# Shaping a nanobody against a HicB family antitoxin

A binder at this site has to bury greasy side chains while satisfying the polar groups crowded around them. The target, a type II toxin-antitoxin system HicB family antitoxin from Alphaproteobacteria, presents exposed strands bordered by acidic residues, next to a helical face that mixes polar and hydrophobic side chains. All structures and binding outcomes here are computed, and none has been measured.

Target sequence: MADTHYEIRVTPLSQEDGGGYMAMVPDLDGCVSDGETPQEAVANAMDAIAQWLQARQEMGRAIPAPGSAARQQSHPRKPEKLAGG

Starting nanobody: EVQLVESGGGLVQAGGSLRLSCAASGFTLIGGIGYWYRQAPGKEREWVAAILRRGLAIYADSVKGRFTISRDNSKNTVYLQMNSLKPEDTAVYYCNVFARDRGGPARFYWGQGTQVTVSS

Modelled complex:
Amino acid sequence: MADTHYEIRVTPLSQEDGGGYMAMVPDLDGCVSDGETPQEAVANAMDAIAQWLQARQEMGRAIPAPGSAARQQSHPRKPEKLAGG
Amino acid sequence: EVQLVESGGGLVQAGGSLRLSCAASGFTLIGGIGYWYRQAPGKEREWVAAILRRGLAIYADSVKGRFTISRDNSKNTVYLQMNSLKPEDTAVYYCNVFARDRGGPARFYWGQGTQVTVSS
């Protein structure tokens, strides 16, 4: 069973950017794809996830856990000191 | 046979510029996604930039405004123009492509890397 819990963020693209939709996978660095429709962009991103993970494992590297990038970004940093919560 | 050949690395003074090239053979970059990654000594490989199938460029925050990824379809080549280089940009830079090889599933292809050294 493939690990399917990675977040996929879909964003429409302007005509200047080529149109269609971009799909990004924040937990997997550089794992991004696109498509003509949101459904196609997601399908392409899922294919990219599978290949990204396979390539990482073939290189003998650990794969990131789902939610790892979101955990780093889920609490906004303040330029001053950390608030308690 | 699919090959990615990187070039353009070298030693440069801080504030200088370099252009990296990643020439693909055995498949077309049209319809694929190009990426640049880098790995500094003792650090994990980090993503630098991507250029999508339709030409949109995306950058890591650390290089926005200084680096530009581009693609020349006639030469089947992805470029990384690096301006205002800093010693912290010192790393091995890797080209990576996610593309389909004629009706097959999409696959990642990696180059061997090219060294960039920025002296102070």
């Amino acid at each position: 069973m493939a690990d399917t819990h990675y977040e996929i963020r879909v964003t429409p693209l302007s005509q200047e950017d080529g149109g269609g939709y971009m799909a990004m996978v924040p937990d997997l660095d550089g794992c991004v794809s696109d498509g003509e429709t949101p459904q196609e962009a997601v399908a392409n991103a899922m294919d990219a996830i599978a290949q990204w993970l396979q390539a990482r494992q073939e290189m003998g590297r650990a794969i990131p856990a789902p939610g790892s990038a979101a955990r780093q970004q889920s609490h906004p940093r303040k330029p001053e000191k950390l608030a308690g919560g | 046979e699919v090959q990615l050949v990187e070039s353009g690395g070298g030693l440069v003074q801080a504030g200088g510029s370099l252009r990296l090239s990643c020439a693909a053979s055995g498949f077309t970059l049209i319809g694929g996604i190009g990426y640049w990654y880098r790995q500094a000594p003792g650090k994990e490989r980090e993503w630098v930039a991507a250029i999508l199938r339709r030409g949109l460029a995306i950058y890591a925050d650390s290089v926005k405004g200084r680096f530009t990824i581009s693609r020349d379809n006639s030469k089947n080549t992805v470029y990384l123009q690096m301006n205002s280089l800093k010693p912290e940009d010192t790393a091995v830079y890797y080209c990576n492509v996610f593309a389909r090889d004629r009706g097959g599933p999409a696959r990642f292809y990696w180059g061997q890397g090219t060294q960039v050294t920025v002296s102070s």

Numbering runs sequentially along each chain rather than by an antibody scheme. The binder's CDR1 and CDR2 lie against the target's strands, while CDR3 meets the helix bearing target D47 and Q51. Each design modifies the template, meaning the best binder so far.

## Y35P and L56V

Y35P in CDR1 with L56V in CDR2 yields a binder predicted to grip the target less firmly than the template. Binder Y35 normally rests on target G30 and V32 and hydrogen-bonds to the V32 backbone, while binder L56 covers target L13 and D17. Proline cannot supply that bond, and valine has less reach. No reliable pose emerges, and either change could be responsible.

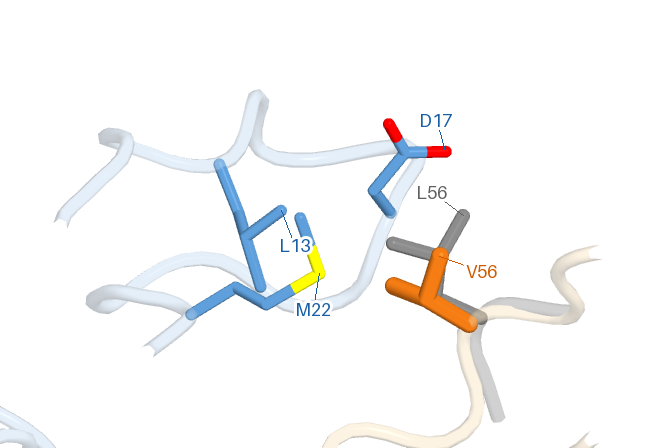
L56V, laid onto the earlier design's pose near target L13, D17 and M22, with the old side chain gray, the new one orange and target residues blue. Dashes in these pictures mark polar contacts in a single prediction; the discussion ignores those that don't recur across predictions.

## F108Y

In this model, F108Y in CDR3 leaves binding about where it was. The phenylalanine lies against target Q51 and W52, the tyrosine against A48 and Q51, and binder R54 gains a hydrogen bond to the target's G19 backbone. These adjustments seem to cancel out, so the template stays.

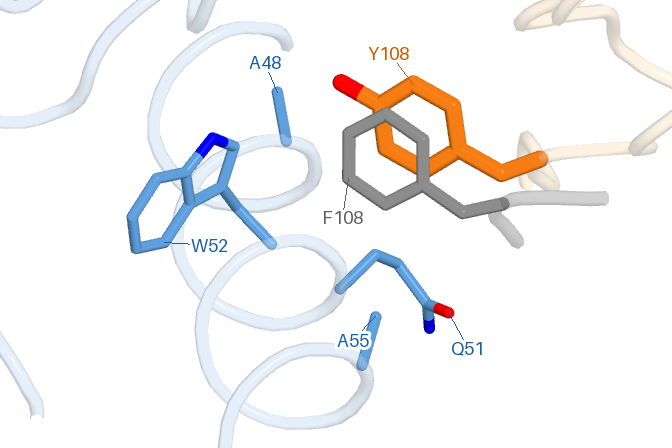
F108Y beside target A48, Q51, W52 and A55.

## R53E, R54P and L56K

With R53E, R54P and L56K in CDR2, the binder is expected to bind less strongly. In the template, binder R53 and R54 form salt bridges with target D34 and E36, respectively. Glutamate brings like charge to that acidic patch, and proline removes a cation while constraining the loop. With no trustworthy pose, the lysine's own effect is unreadable.

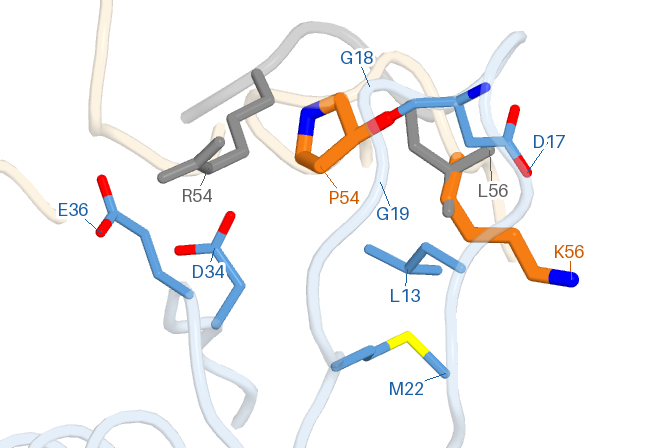
L56K and R54P near target L13, D17, G18, D34 and E36.

## L52H

L52H in CDR2 gives a weaker predicted grip. The leucine sits on target M22 and V32, a hydrophobic patch on the strands. Histidine is flatter and more polar, probably a poor match there, and the complex no longer settles convincingly.

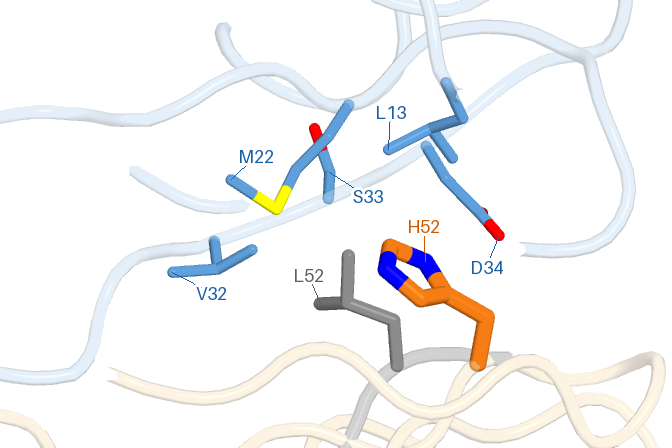
L52H among target M22, V32, S33 and D34.

## L52G, F98T and F108W

Combining L52G with the CDR3 changes F98T and F108W appears to make a worse binder in this model. Glycine strips away the side chain covering target M22 and V32, threonine replaces a ring lying on target D47, A48 and Q51, and tryptophan adds bulk beside Q51. The pose becomes uncertain, and the three effects cannot be separated.

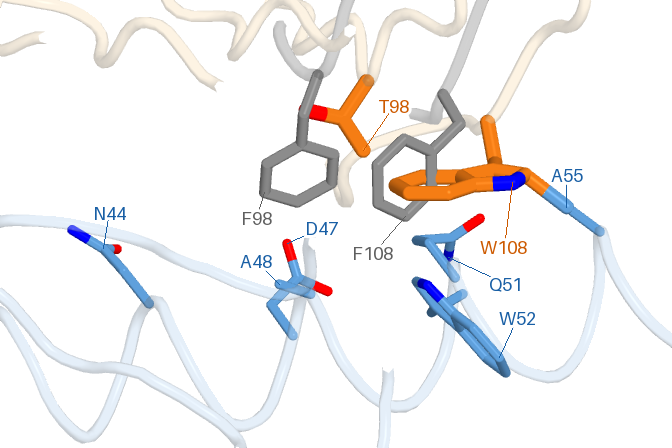
F108W and F98T near target D47, A48, Q51 and W52.

## L56G and I58L

Given L56G and I58L in CDR2, the binder should bind about as strongly, by the prediction. Binder L58 keeps the isoleucine's contacts with target M22 and V32. Glycine gives up packing on target L13 and D17 but makes a backbone-to-backbone hydrogen bond with D17, which may compensate. The template is unchanged.

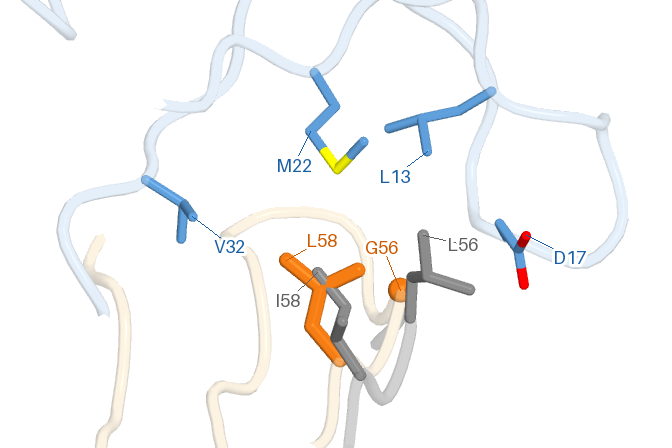
I58L and L56G with target L13, D17, M22 and V32.

## R107N

R107N in CDR3 leaves the computed grip much the same. The arginine only grazes target Q51, and the asparagine makes no lasting contact. Binder F108 also slips off target W52, apparently at little cost. The change is not kept.

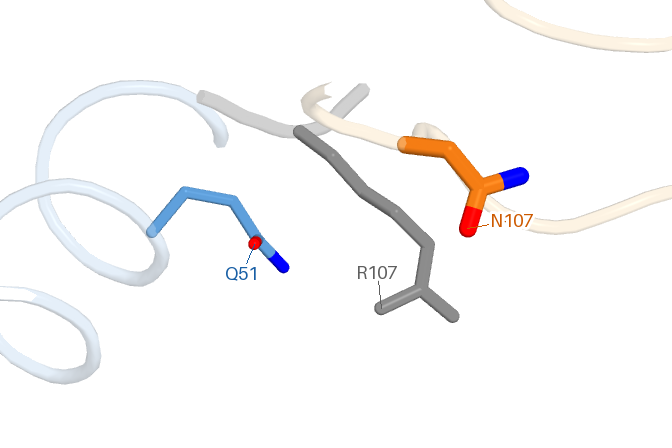
R107N near target Q51.

## L52E

L52E leaves the modelled binder worse at binding. A carboxylate now replaces the leucine over target M22 and V32, close to the acidic D34. No dependable pose is found, plausibly because shedding water from a charge is expensive on such a surface.

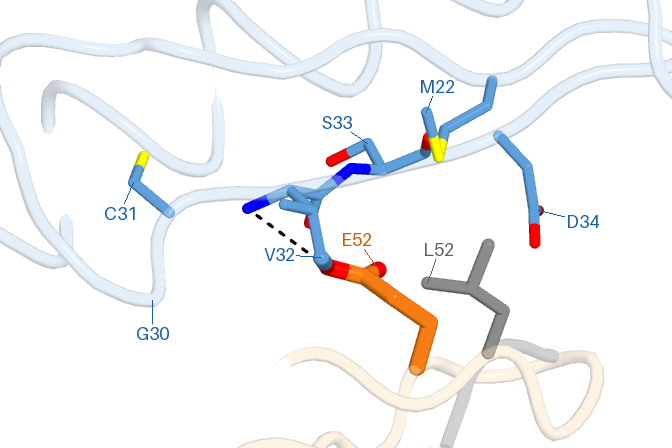
L52E near target M22, V32, S33 and D34.

## A50M

With A50M in CDR2, binding is predicted to weaken. The alanine just brushes target V32, which might suggest room to grow, yet methionine gives no credible complex. The likely reading is that this space takes only a small side chain.

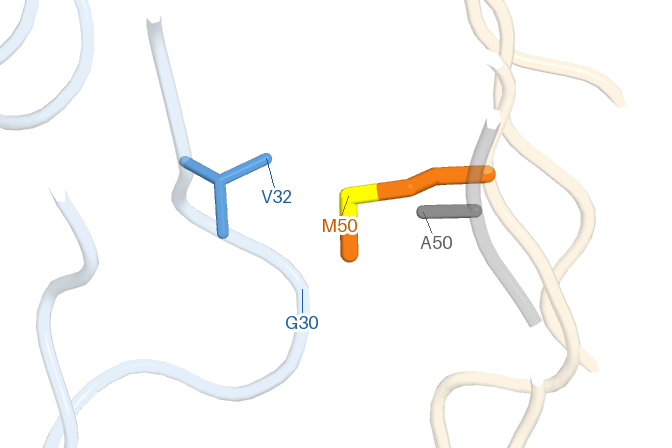
A50M beside target G30 and V32.

## R53V and L56H

R53V with L56H yields a binder expected to hold on less firmly. Valine forfeits the arginine's salt bridge to target D34 and its side-chain hydrogen bonding, while histidine replaces the leucine on target L13 and D17. The pose is unresolved, so neither change can be singled out.

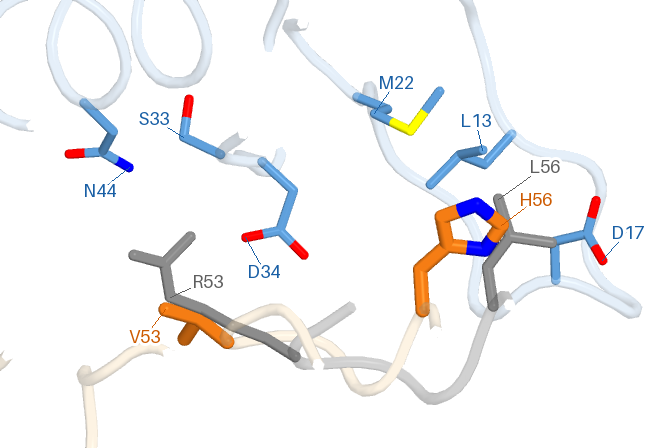
L56H and R53V near target L13, D17, S33 and D34.

## I33L, L52F and R100Y

In this model, I33L, L52F and R100Y, spread across the CDRs, impair binding. They reshape the contact with target S33, put a rigid ring over target M22 and V32, and remove the salt bridge to target D47. Any of these could explain why no clear pose remains.

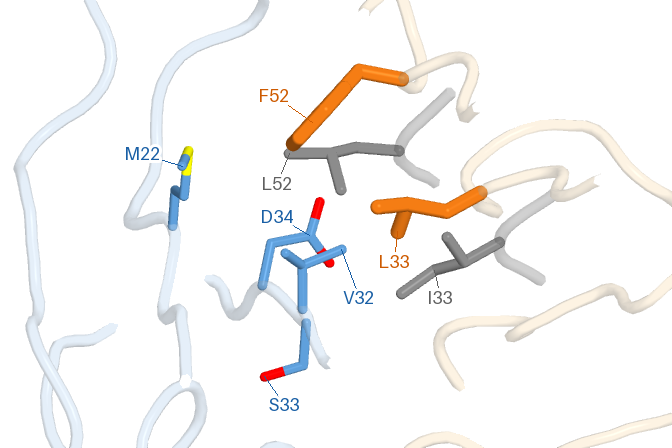
L52F and I33L with target M22, V32, S33 and D34.

## L56V

L56V alone is predicted to weaken binding. The leucine's fit against target L13 and D17 gives way to an unreliable pose. Lost reach is an incomplete explanation, since glycine is tolerated here alongside I58L. Valine's branching next to the backbone may suit the loop poorly.

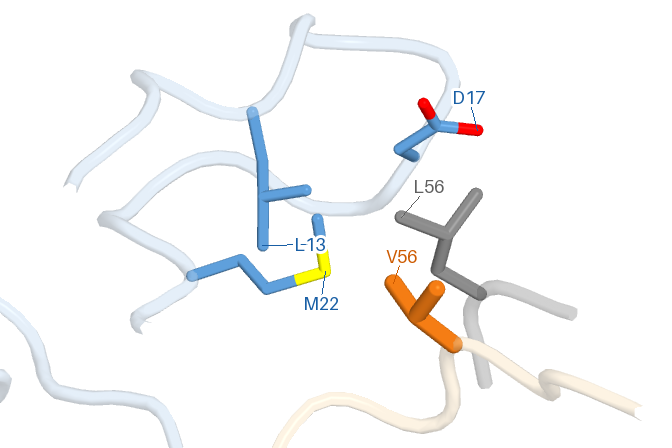
L56V near target L13, D17 and M22.

## F98L and A99K

F98L and A99K in CDR3 yield a far firmer predicted grip. Binder L98 keeps the ring's contacts with target A48 and Q51 but leaves D47, which binder A106 now touches. Framework E44 gains a salt bridge to target R56. Neither alanine nor lysine at binder position 99 makes steady contact. The pair may help the binder seat better, though neither change can take the credit alone. This becomes the template.

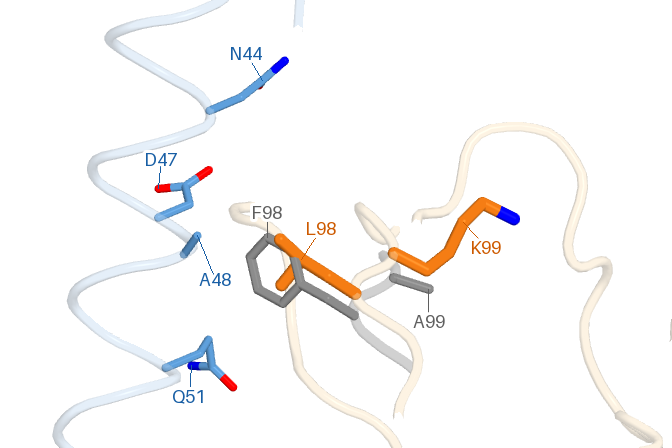
F98L and A99K near target N44, D47, A48 and Q51.

## F108S

F108S appears to improve binding further in this model. In the current template, the phenylalanine lies on target Q51 and W52 and hydrogen-bonds to Q51 through its backbone. Serine gives up W52 but still nestles against Q51 and hydrogen-bonds to it. A small polar group seems to suit that amide better than a ring does, and the change is carried forward.

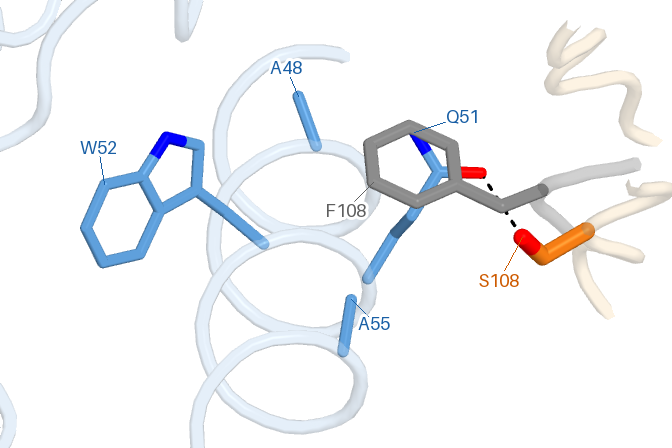
F108S beside target A48, Q51, W52 and A55.

## L52I, R53N and A106L

With L52I, R53N and A106L, the binder is expected to bind far less strongly. Isoleucine moves the branch point of a side chain now fitted to target M22, S33 and D34, asparagine loses the salt bridge to D34, and leucine may crowd target D47. No convincing pose survives to show which matters most.

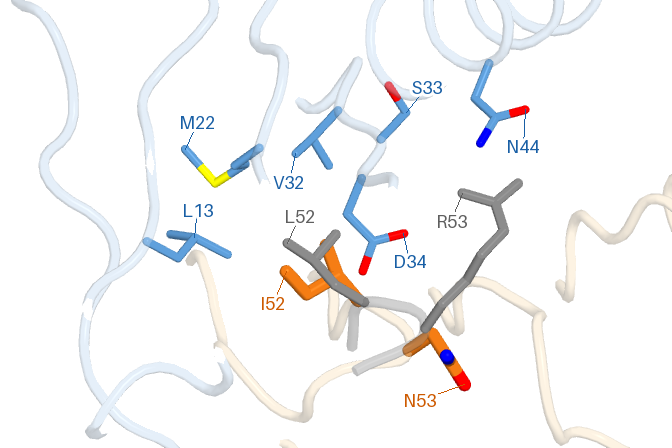
L52I and R53N near target M22, S33, D34 and N44.

## G55Y and L98I

G55Y in CDR2 with L98I gives a much weaker computed grip. Binder L98, which in this template touches target D47, A48 and Q51, becomes an isoleucine reaching only A48. Binder position 55 makes no steady contact either way, yet its neighbors suffer: R54 loses its hydrogen bond to target G18, and L56 leaves target L13. Replacing glycine may distort CDR2, so both changes are suspect.

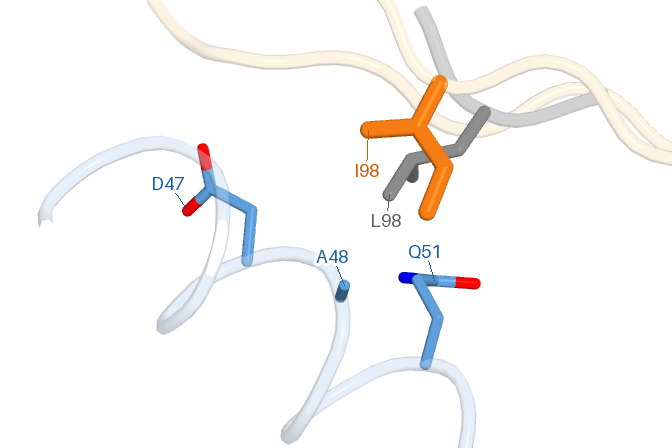
L98I with target D47, A48 and Q51.

## I33T, R53V and L56K

In this model, I33T, R53V and L56K together make a better binder. The pose shifts, and binder T33 only skims target V32, where isoleucine rested on target S33. Binder K56 preserves the packing on target L13 and D17 and adds a salt bridge to D17, as suits a long aliphatic chain with a charged tip.

Binder V53 retains just a backbone hydrogen bond to target D34. Binder R54 moves onto D34, giving up its bonds to target G18 and E36. R53V and L56K each appeared in a weaker design earlier, so context evidently matters. All three changes enter the template.

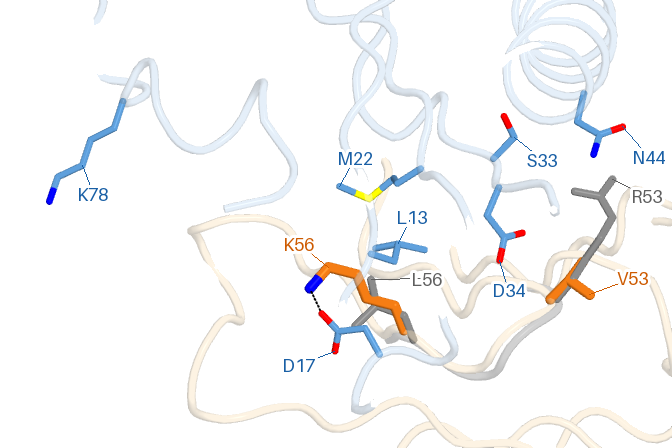
L56K and R53V near target L13, D17, S33 and D34.

## I30S

With I30S in CDR1, predicted binding is about the same. Neither side chain makes steady contact with the target, so although the pose shifts, the change is not adopted.

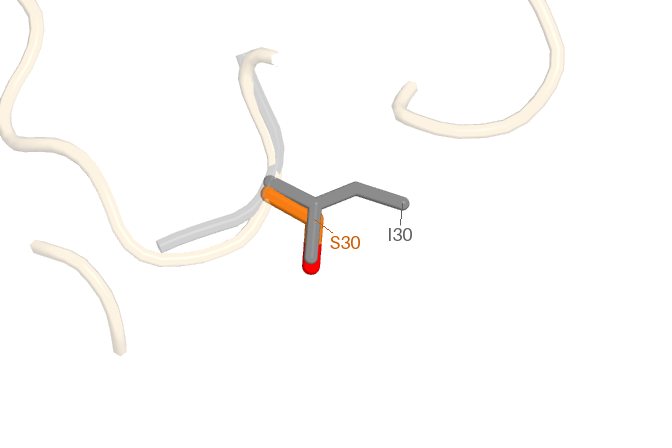
I30S, with no target residue close enough to be drawn.

## What this target wants

The best design carries I33T, R53V, L56K, F98L, A99K and F108S. It has a confidently modelled interface and is predicted to bind far better than the starting nanobody.

Final sequence: EVQLVESGGGLVQAGGSLRLSCAASGFTLIGGTGYWYRQAPGKEREWVAAILVRGKAIYADSVKGRFTISRDNSKNTVYLQMNSLKPEDTAVYYCNVLKRDRGGPARSYWGQGTQVTVSS

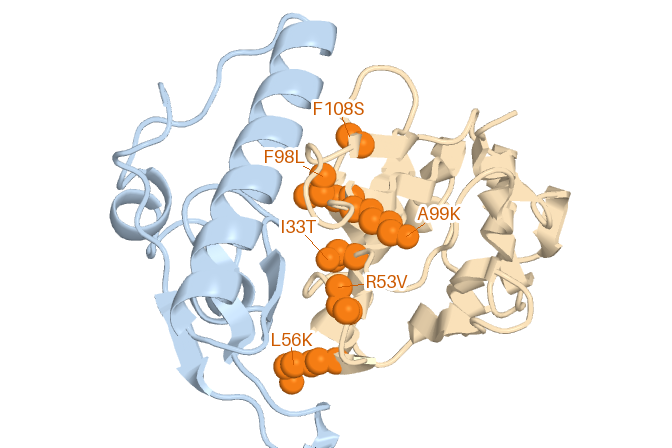
The final complex, with the target pale blue, the binder pale orange and side chains that differ from the start as orange spheres.

On the strands, the predictions favor aliphatic cover for target M22 and V32, from leucine at binder position 52 and isoleucine or leucine at 58. Binder Y35 and V53 hydrogen-bond to target V32 and D34, and framework W47 covers target D29 and G30. Around this core, the favored design pairs opposite charges: binder K56 with target D17, R54 with D34, R100 with D47, and E44 with R56.

On the helix, the predictions favor modest side chains: leucine at binder position 98 against target D47, A48 and Q51, alanine at 106, and serine at 108, which joins binder N96 in hydrogen-bonding to Q51.

They argue against histidine or glutamate at binder position 52, methionine at 50 and valine at 56. Other replacements of binder L52, and the pairing of G55Y with L98I, also look unfavorable, though that evidence comes only from combined changes.